Minibinder mutants against a bacterial mRNA interferase

Target, a bacterial mRNA interferase: MERGEIWLVSLDPTAGHEQQGTRPVLIVTPAAFNRVTRLPVVVPVTSGGNFARTAGFAVSLDGAGIRTTGVVRCDQPRTIDMKARGGKRLERVPEAIMDDVLGRLATILT

Starting binder: QEIAELMFLLRLLRYLYRKAKEGGGDPLEDVKELMRQAKPNKRYRKFIEEVMKEEEEEEEEEQ

Computed backbone of the complex, before any changes:
Amino acid sequence: MERGEIWLVSLDPTAGHEQQGTRPVLIVTPAAFNRVTRLPVVVPVTSGGNFARTAGFAVSLDGAGIRTTGVVRCDQPRTIDMKARGGKRLERVPEAIMDDVLGRLATILT
Amino acid sequence: QEIAELMFLLRLLRYLYRKAKEGGGDPLEDVKELMRQAKPNKRYRKFIEEVMKEEEEEEEEEQ
């Protein structure tokens, strides 16, 4: 598991937030961290509907040249046990997308 | 560089910890386990101990 990889994973059950079901997630922690902890930090990818555009923490994957579409919700990071949830690797995002996601996360983490 | 990356990771963990502590339940236990798994590693130990020290201080203040 490496930063920039998109994995398909079940997020059930999820307390207090609307990100449920099986969906793509973007790994935001580096491989060395993920290997040590086995608990990568991810951000979910949701449908690119109109309600997903209202936050300055949404990064669109549409038009990025990859198969996964939707919006990366940078305001919803969480740690998950990818192996226990049966996660499957899909692809890797372009570096420009990863940089944008990290920048929006950095804004939240101040 | 390596220090900036470690600072980003620690800020991320601290944010997750505080958010999970407000909500409780499984998210909090996952974050605690992540910190426990990271602490023995020399690269992360000092910074994880700082986050864990903050938790201990908060618990003492509550009771």
């Amino acid at each position: 598991m490496e930063r920039g990889e998109i994995w398909l994973v079940s997020l059930d059950p999820t307390a207090g937030h609307e990100q449920q079901g099986t969906r793509p997630v973007l790994i935001v922690t580096p491989a060395a961290f993920n290997r040590v902890t086995r608990l990568p930090v991810v951000v979910p990818v949701t449908s690119g509907g109109n309600f997903a555009r209202t936050a300055g923490f949404a990064v669109s994957l549409d038009g990025a040249g990859i198969r996964t579409t939707g919006v990366v919700r940078c305001d919803q990071p969480r740690t998950i046990d990818m192996k226990a949830r049966g996660g499957k690797r899909l692809e890797r995002v372009p570096e420009a997308i990863m940089d944008d996601v990290l920048g929006r996360l950095a804004t939240i983490l101040t | 560089q390596e220090i900036a990356e470690l600072m980003f990771l620690l800020r991320l963990l601290r944010y997750l910890y505080r958010k999970a502590k407000e909500g409780g339940g499984d998210p909090l236990e996952d974050v605690k386990e992540l910190m426990r798994q990271a602490k023995p590693n020399k690269r992360y130990r000092k910074f994880i101990e700082e986050v864990m020290k903050e938790e201990e201080e908060e618990e003492e203040e509550e009771q």

All structures and outcomes here are computer predictions, with no experimental check.

1. F8W+Y15F+P27Q+E61A is predicted to bind more tightly and becomes the parent sequence. Binder Trp8 keeps target Leu102 and Leu109 and trades Leu105 for Val28, so this greasy patch seems to accept a larger ring. Phe15 holds the old tyrosine's contacts with target Pro77, Ile108 and Leu109. Unlike the proline, Gln27 reaches the target, resting on Arg78 and hydrogen bonding to the Thr79 backbone. Ala61 makes no lasting contact, while binder Leu9 and Leu12 lose target Pro30 and Pro77, respectively. Any of the swaps could account for the gain.

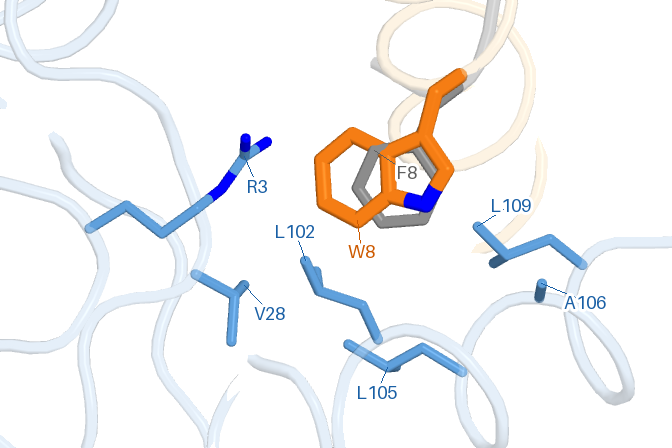
F8W near target Val28, Leu102 and Leu109, with the old side chain gray, the new one orange and target residues blue. These views use one predicted model apiece and draw its polar contacts as dashes; the text goes by what most predictions agree on, which may be fewer bonds.

2. With E5D+L12N+D30N+L34Y, computed binding goes down sharply, and the binder has no reliable placement. In the parent sequence, Glu5 forms a salt bridge with target Arg3, Leu12 sits on target Val41 and Leu109, and Leu34 covers target Phe33, Thr37, Leu39 and Thr79. A shorter acid, a polar amide against hydrophobic residues and a bulky tyrosine could each hurt.

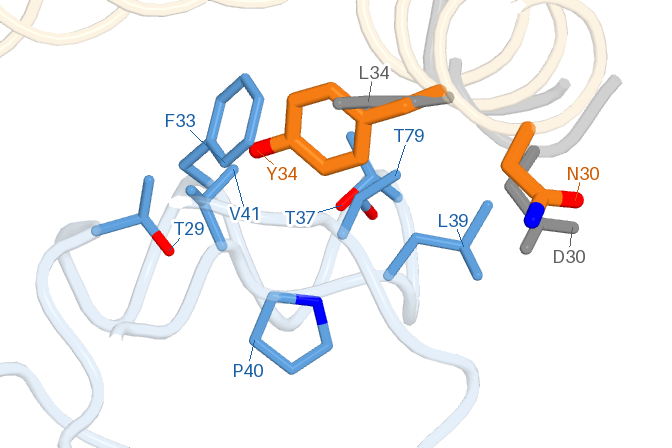
L34Y and D30N overlaid on the parent pose, near target Phe33, Thr37, Leu39 and Thr79.

3. E5F+D30R+E33I+L34G comes out far behind in the prediction. No dependable complex emerges, so the new contacts are unknown. Phenylalanine cannot pair with target Arg3, and glycine removes the binder's Leu34 side chain while probably loosening the second helix. The swaps also replace Asp30 and Glu33, both beside target Leu39.

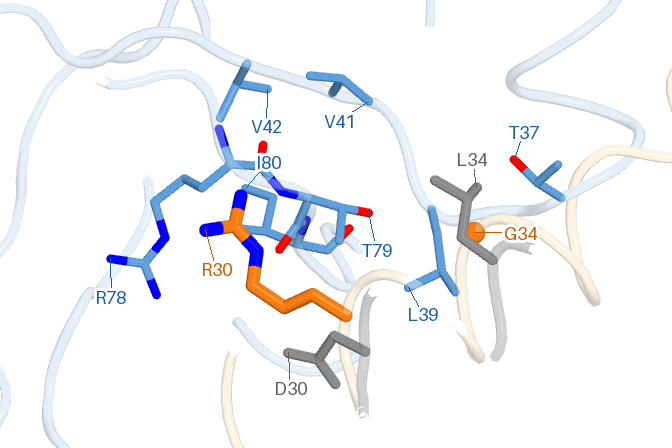
L34G and D30R overlaid on the parent pose, near target Thr37, Leu39 and Thr79.

4. Computed binding goes up with L10M+D30L+M52E, and all three swaps are kept. Binder Leu30 only grazes target Leu39 and Thr79, as the aspartate did, though an uncharged side chain may suit that spot better. Positions 10 and 52 stay off the target. The unchanged binder Asp26 gains a salt bridge with target Arg85, another possible contributor.

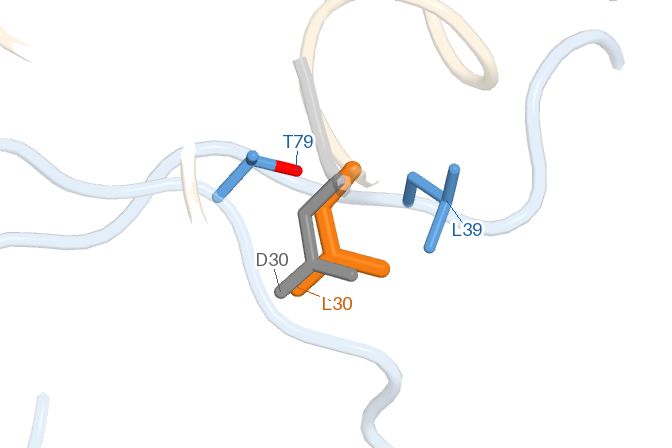
D30L beside target Leu39 and Thr79.

5. G24D+E54L is predicted to boost binding, making it the new parent sequence. Neither position holds a lasting target contact before or after. Binder Leu13 even loses its packing against target Phe33, and the new salt bridge to target Arg85 disappears. The contacts don't explain this gain.

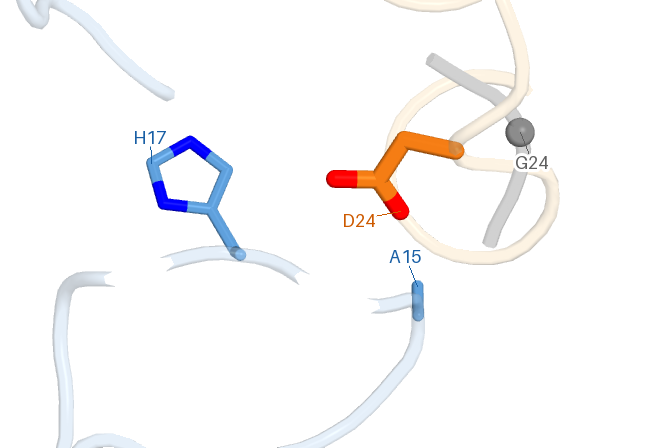
G24D with target Ala15 and His17.

6. E5D+L13Y+E33W+A38M is computed to be strongly unfavorable, and its docking is uncertain. Aspartate may be too short to reach target Arg3 as binder Glu5 does. The other swaps add bulk where the binder already meets the target: Leu13 near target Phe33, Glu33 on Leu39, and Ala38 near Phe33, Val36 and Thr37. Crowding is plausible.

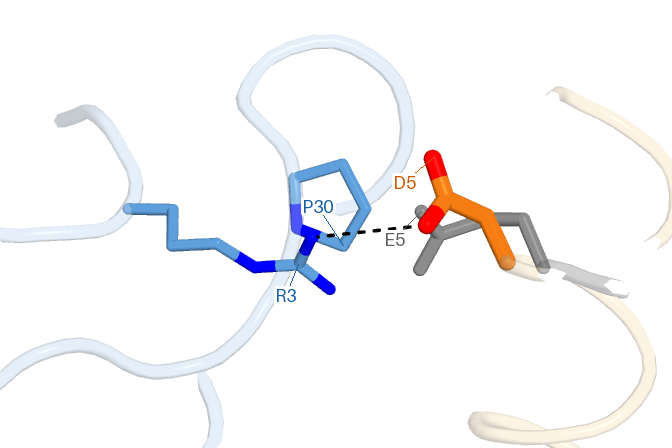
E5D beside target Arg3 and Pro30.

7. L12P+L13A+L16V+G23H is predicted to bind much more weakly, with no trustworthy pose. Binder Leu12 and Leu16 normally share target Val41 and Pro77. Proline likely disrupts their helix, and valine has less reach than leucine. Leu13 had only brushed target Phe33, and Gly23 had no steady partner.

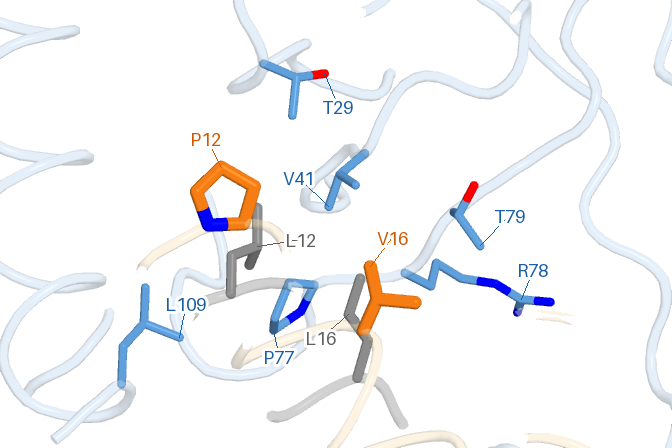
L12P and L16V overlaid on the parent pose, near target Val41, Pro77 and Leu109.

8. For L12I+D26S+Q27Y+L30H, computed binding goes down steeply, and the binder's position is unresolved. Isoleucine branches closer to the backbone than leucine and may fit less well against target Val41, Pro77 and Leu109. The mutant also gives up binder Gln27, which hydrogen bonds to target Thr79, and puts a polar ring at position 30 near target Leu39.

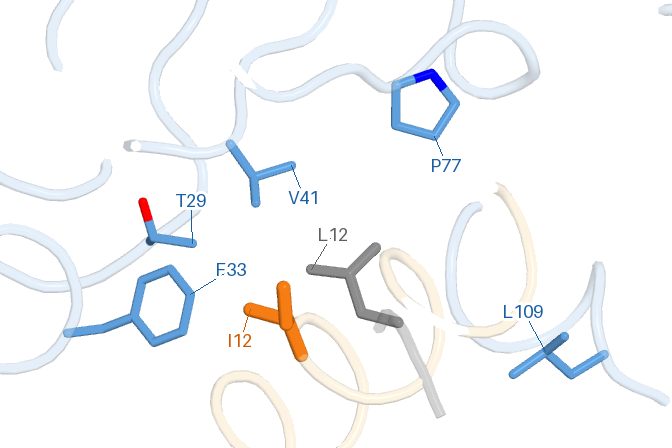
L12I among target Val41, Pro77 and Leu109.

9. L30A+E33Q+A38F is predicted to diminish binding greatly. Binder Ala30 still skims target Leu39 and Thr79, and Gln33 keeps the glutamate's contact with Leu39. Phe38 presses on target Phe33 and Thr37, which alanine only brushed. However, binder Asn41 loses target Val36, and Tyr44 loses both its packing and its hydrogen bond with target Phe33. The new ring may displace these neighbors.

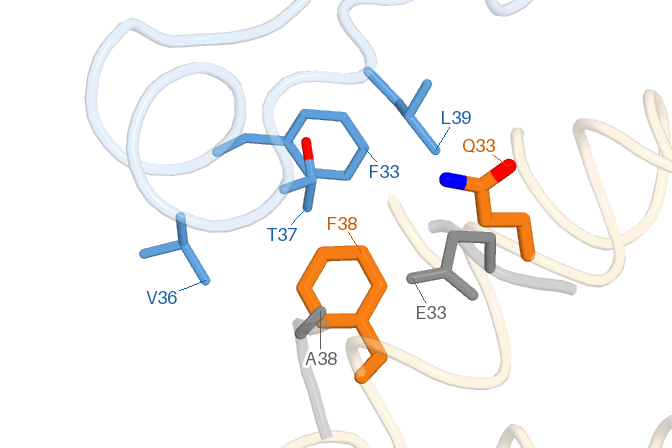
A38F and E33Q near target Phe33, Val36, Thr37 and Leu39.

10. Q1S+K19R+V31I+Q37R comes out ahead in the prediction and is carried forward. Binder Lys19 had no steady partner, but Arg19 hydrogen bonds to the backbone of target Asp75 and Pro77. Arg37 keeps the glutamine's packing on target Thr37, adds a hydrogen bond to its backbone, and reaches Leu39. Arginine is long and has several donors for exposed carbonyls, so these two swaps are the likeliest contributors, though neither is tested alone. Ser1 stays off the target, and Ile31 grazes target Thr79 as valine did.

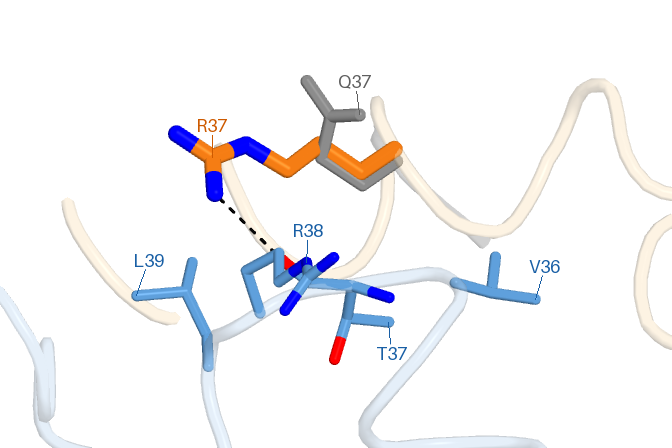
Q37R beside target Thr37, Arg38 and Leu39.

11. E5F+L12I+D26P+L30I is predicted to bind more weakly. Binder Phe5 keeps target Pro30 but loses the Arg3 salt bridge, and Pro26 loses the hydrogen bond that Asp26 now makes to target Thr14. Ile12 retains target Val41 and Leu109, while Ile30 adds Leu39 to Thr79. Binder Trp8 and Leu34 pick up target Thr29 and Thr79, respectively. The extra packing apparently fails to offset the lost polar links.

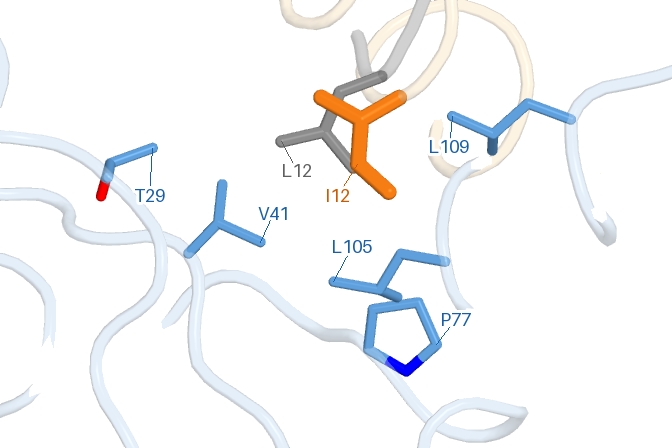
L12I near target Thr29, Val41 and Leu109.

12. Computed binding goes down a long way with E5Y+R11K+L12V+A38S. Binder Tyr5 rests on target Pro30 without the Arg3 salt bridge. Val12 still meets target Val41 and Leu109, though it may fill the space less completely. Lys11 sits more firmly on target Leu109 than arginine did, and Ser38, like alanine, makes only glancing contacts. The salt bridge is the clearest loss, but may not explain so large a drop.

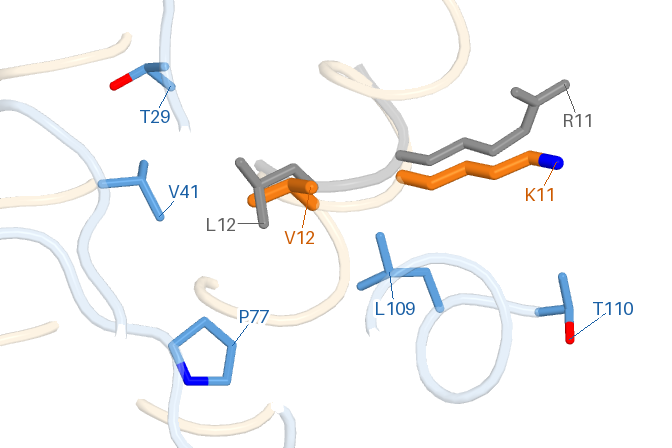
L12V and R11K near target Val41, Pro77 and Leu109.

13. L9I+L12F+L13Y+L16I is computed to be highly unfavorable. Yet binder Ile9 adds target Pro30, Phe12 adds Pro77, and Tyr13 settles against Phe33. Ile16 keeps target Pro77 but trades Val41 for Arg78. More contact need not mean a better fit, and these reshaped side chains may seat the first helix poorly.

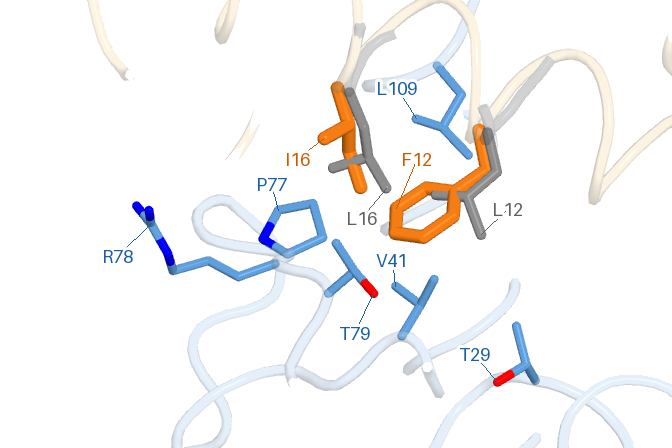
L12F and L16I near target Val41, Pro77, Arg78 and Leu109.

14. F15L+K21Y leaves computed binding about the same, so the parent sequence stays. Binder Leu15 keeps target Ile108 and Leu109 but loses Pro77, and position 21 stays off the target. An aromatic ring seems optional at position 15.

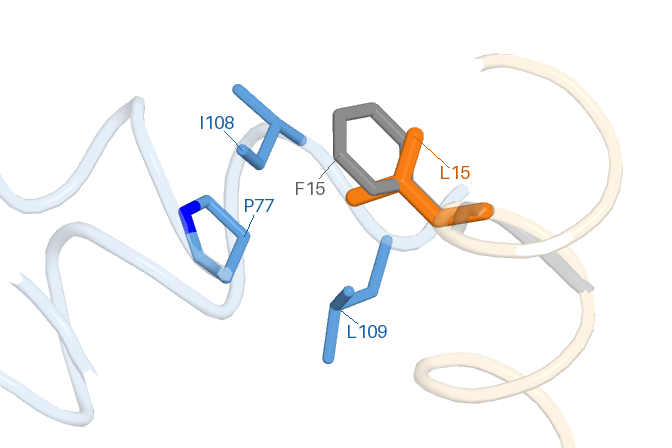
F15L beside target Pro77, Ile108 and Leu109.

15. E5I+F15I+D26T+Q27Y falls far behind in the prediction and yields no convincing complex. It replaces three polar anchors together: binder Glu5, Asp26 and Gln27, which engage target Arg3, Thr14 and Thr79, respectively. That could be enough to explain the drop, so the effect of Ile15 on the target's Ile108 and Leu109 patch remains unclear.

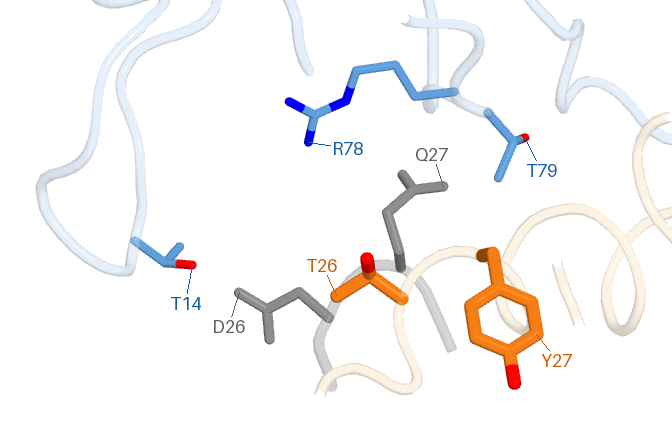
Q27Y and D26T overlaid on the parent pose, near target Thr14, Arg78 and Thr79.

16. With M7K+N41D+E57A, predicted binding hardly moves, and the swaps are not kept. Binder Asp41 lies against target Val36 just as the similarly shaped asparagine did, although binder Tyr44 loses that contact. Positions 7 and 57 have no steady target partner either way.

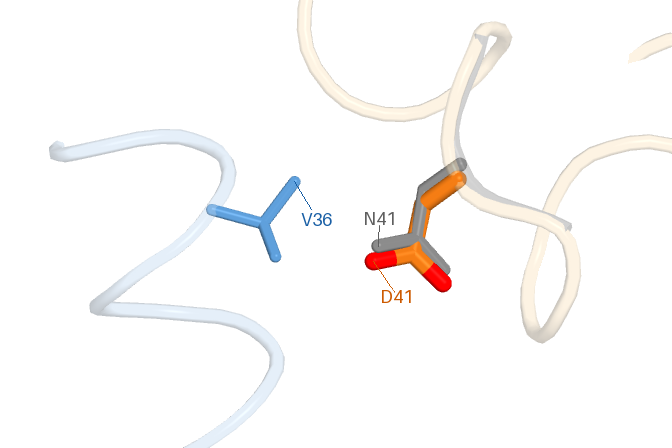
N41D beside target Val36.

The best design is mutant 10, which also carries the swaps from mutants 1, 4 and 5. It is predicted to bind far more tightly than the starting binder, with a confidently modelled interface.

Final binder: SEIAELMWLMRLLRFLYRRAKEGDGDQLELIKELMRRAKPNKRYRKFIEEVEKLEEEEEEAEQ

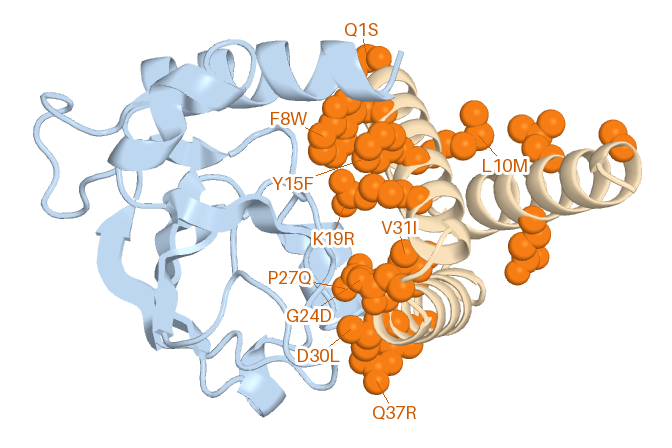
The final complex, with the target pale blue, the binder pale orange and side chains that differ from the start as orange spheres.

Since every mutant combines swaps, preferences at single positions are inferences. The predictions favor a hydrophobic face on the binder's first helix, with Trp8, Leu9, Leu12, Phe15 and Leu16 covering target Val28, Phe33, Val41, Pro77, Leu102, Ile108 and Leu109. Leucine also appears acceptable at position 15. On the second helix, they favor Leu30 against target Thr79 and Leu34 against target Phe33, Thr37 and Leu39, with binder Glu33 alongside. Binder Asn41 and Tyr44 extend the interface over target Val36 and Phe33.

Around this packing, the predictions favor polar side chains that reach specific partners: binder Glu5 for target Arg3, Asp26 for target Thr14, and Arg19, Gln27 and Arg37 for the target backbone at Asp75, Pro77, Thr79 and Thr37.

They argue against replacing binder Glu5 or Leu12, since every mutant that does so falls behind in computed binding, even with a similar side chain. On thinner evidence, they also disfavor shortening or reshaping binder Leu16, replacing Asp26, Gln27 or Leu34, and adding bulk at binder positions 13 and 38, next to target Phe33.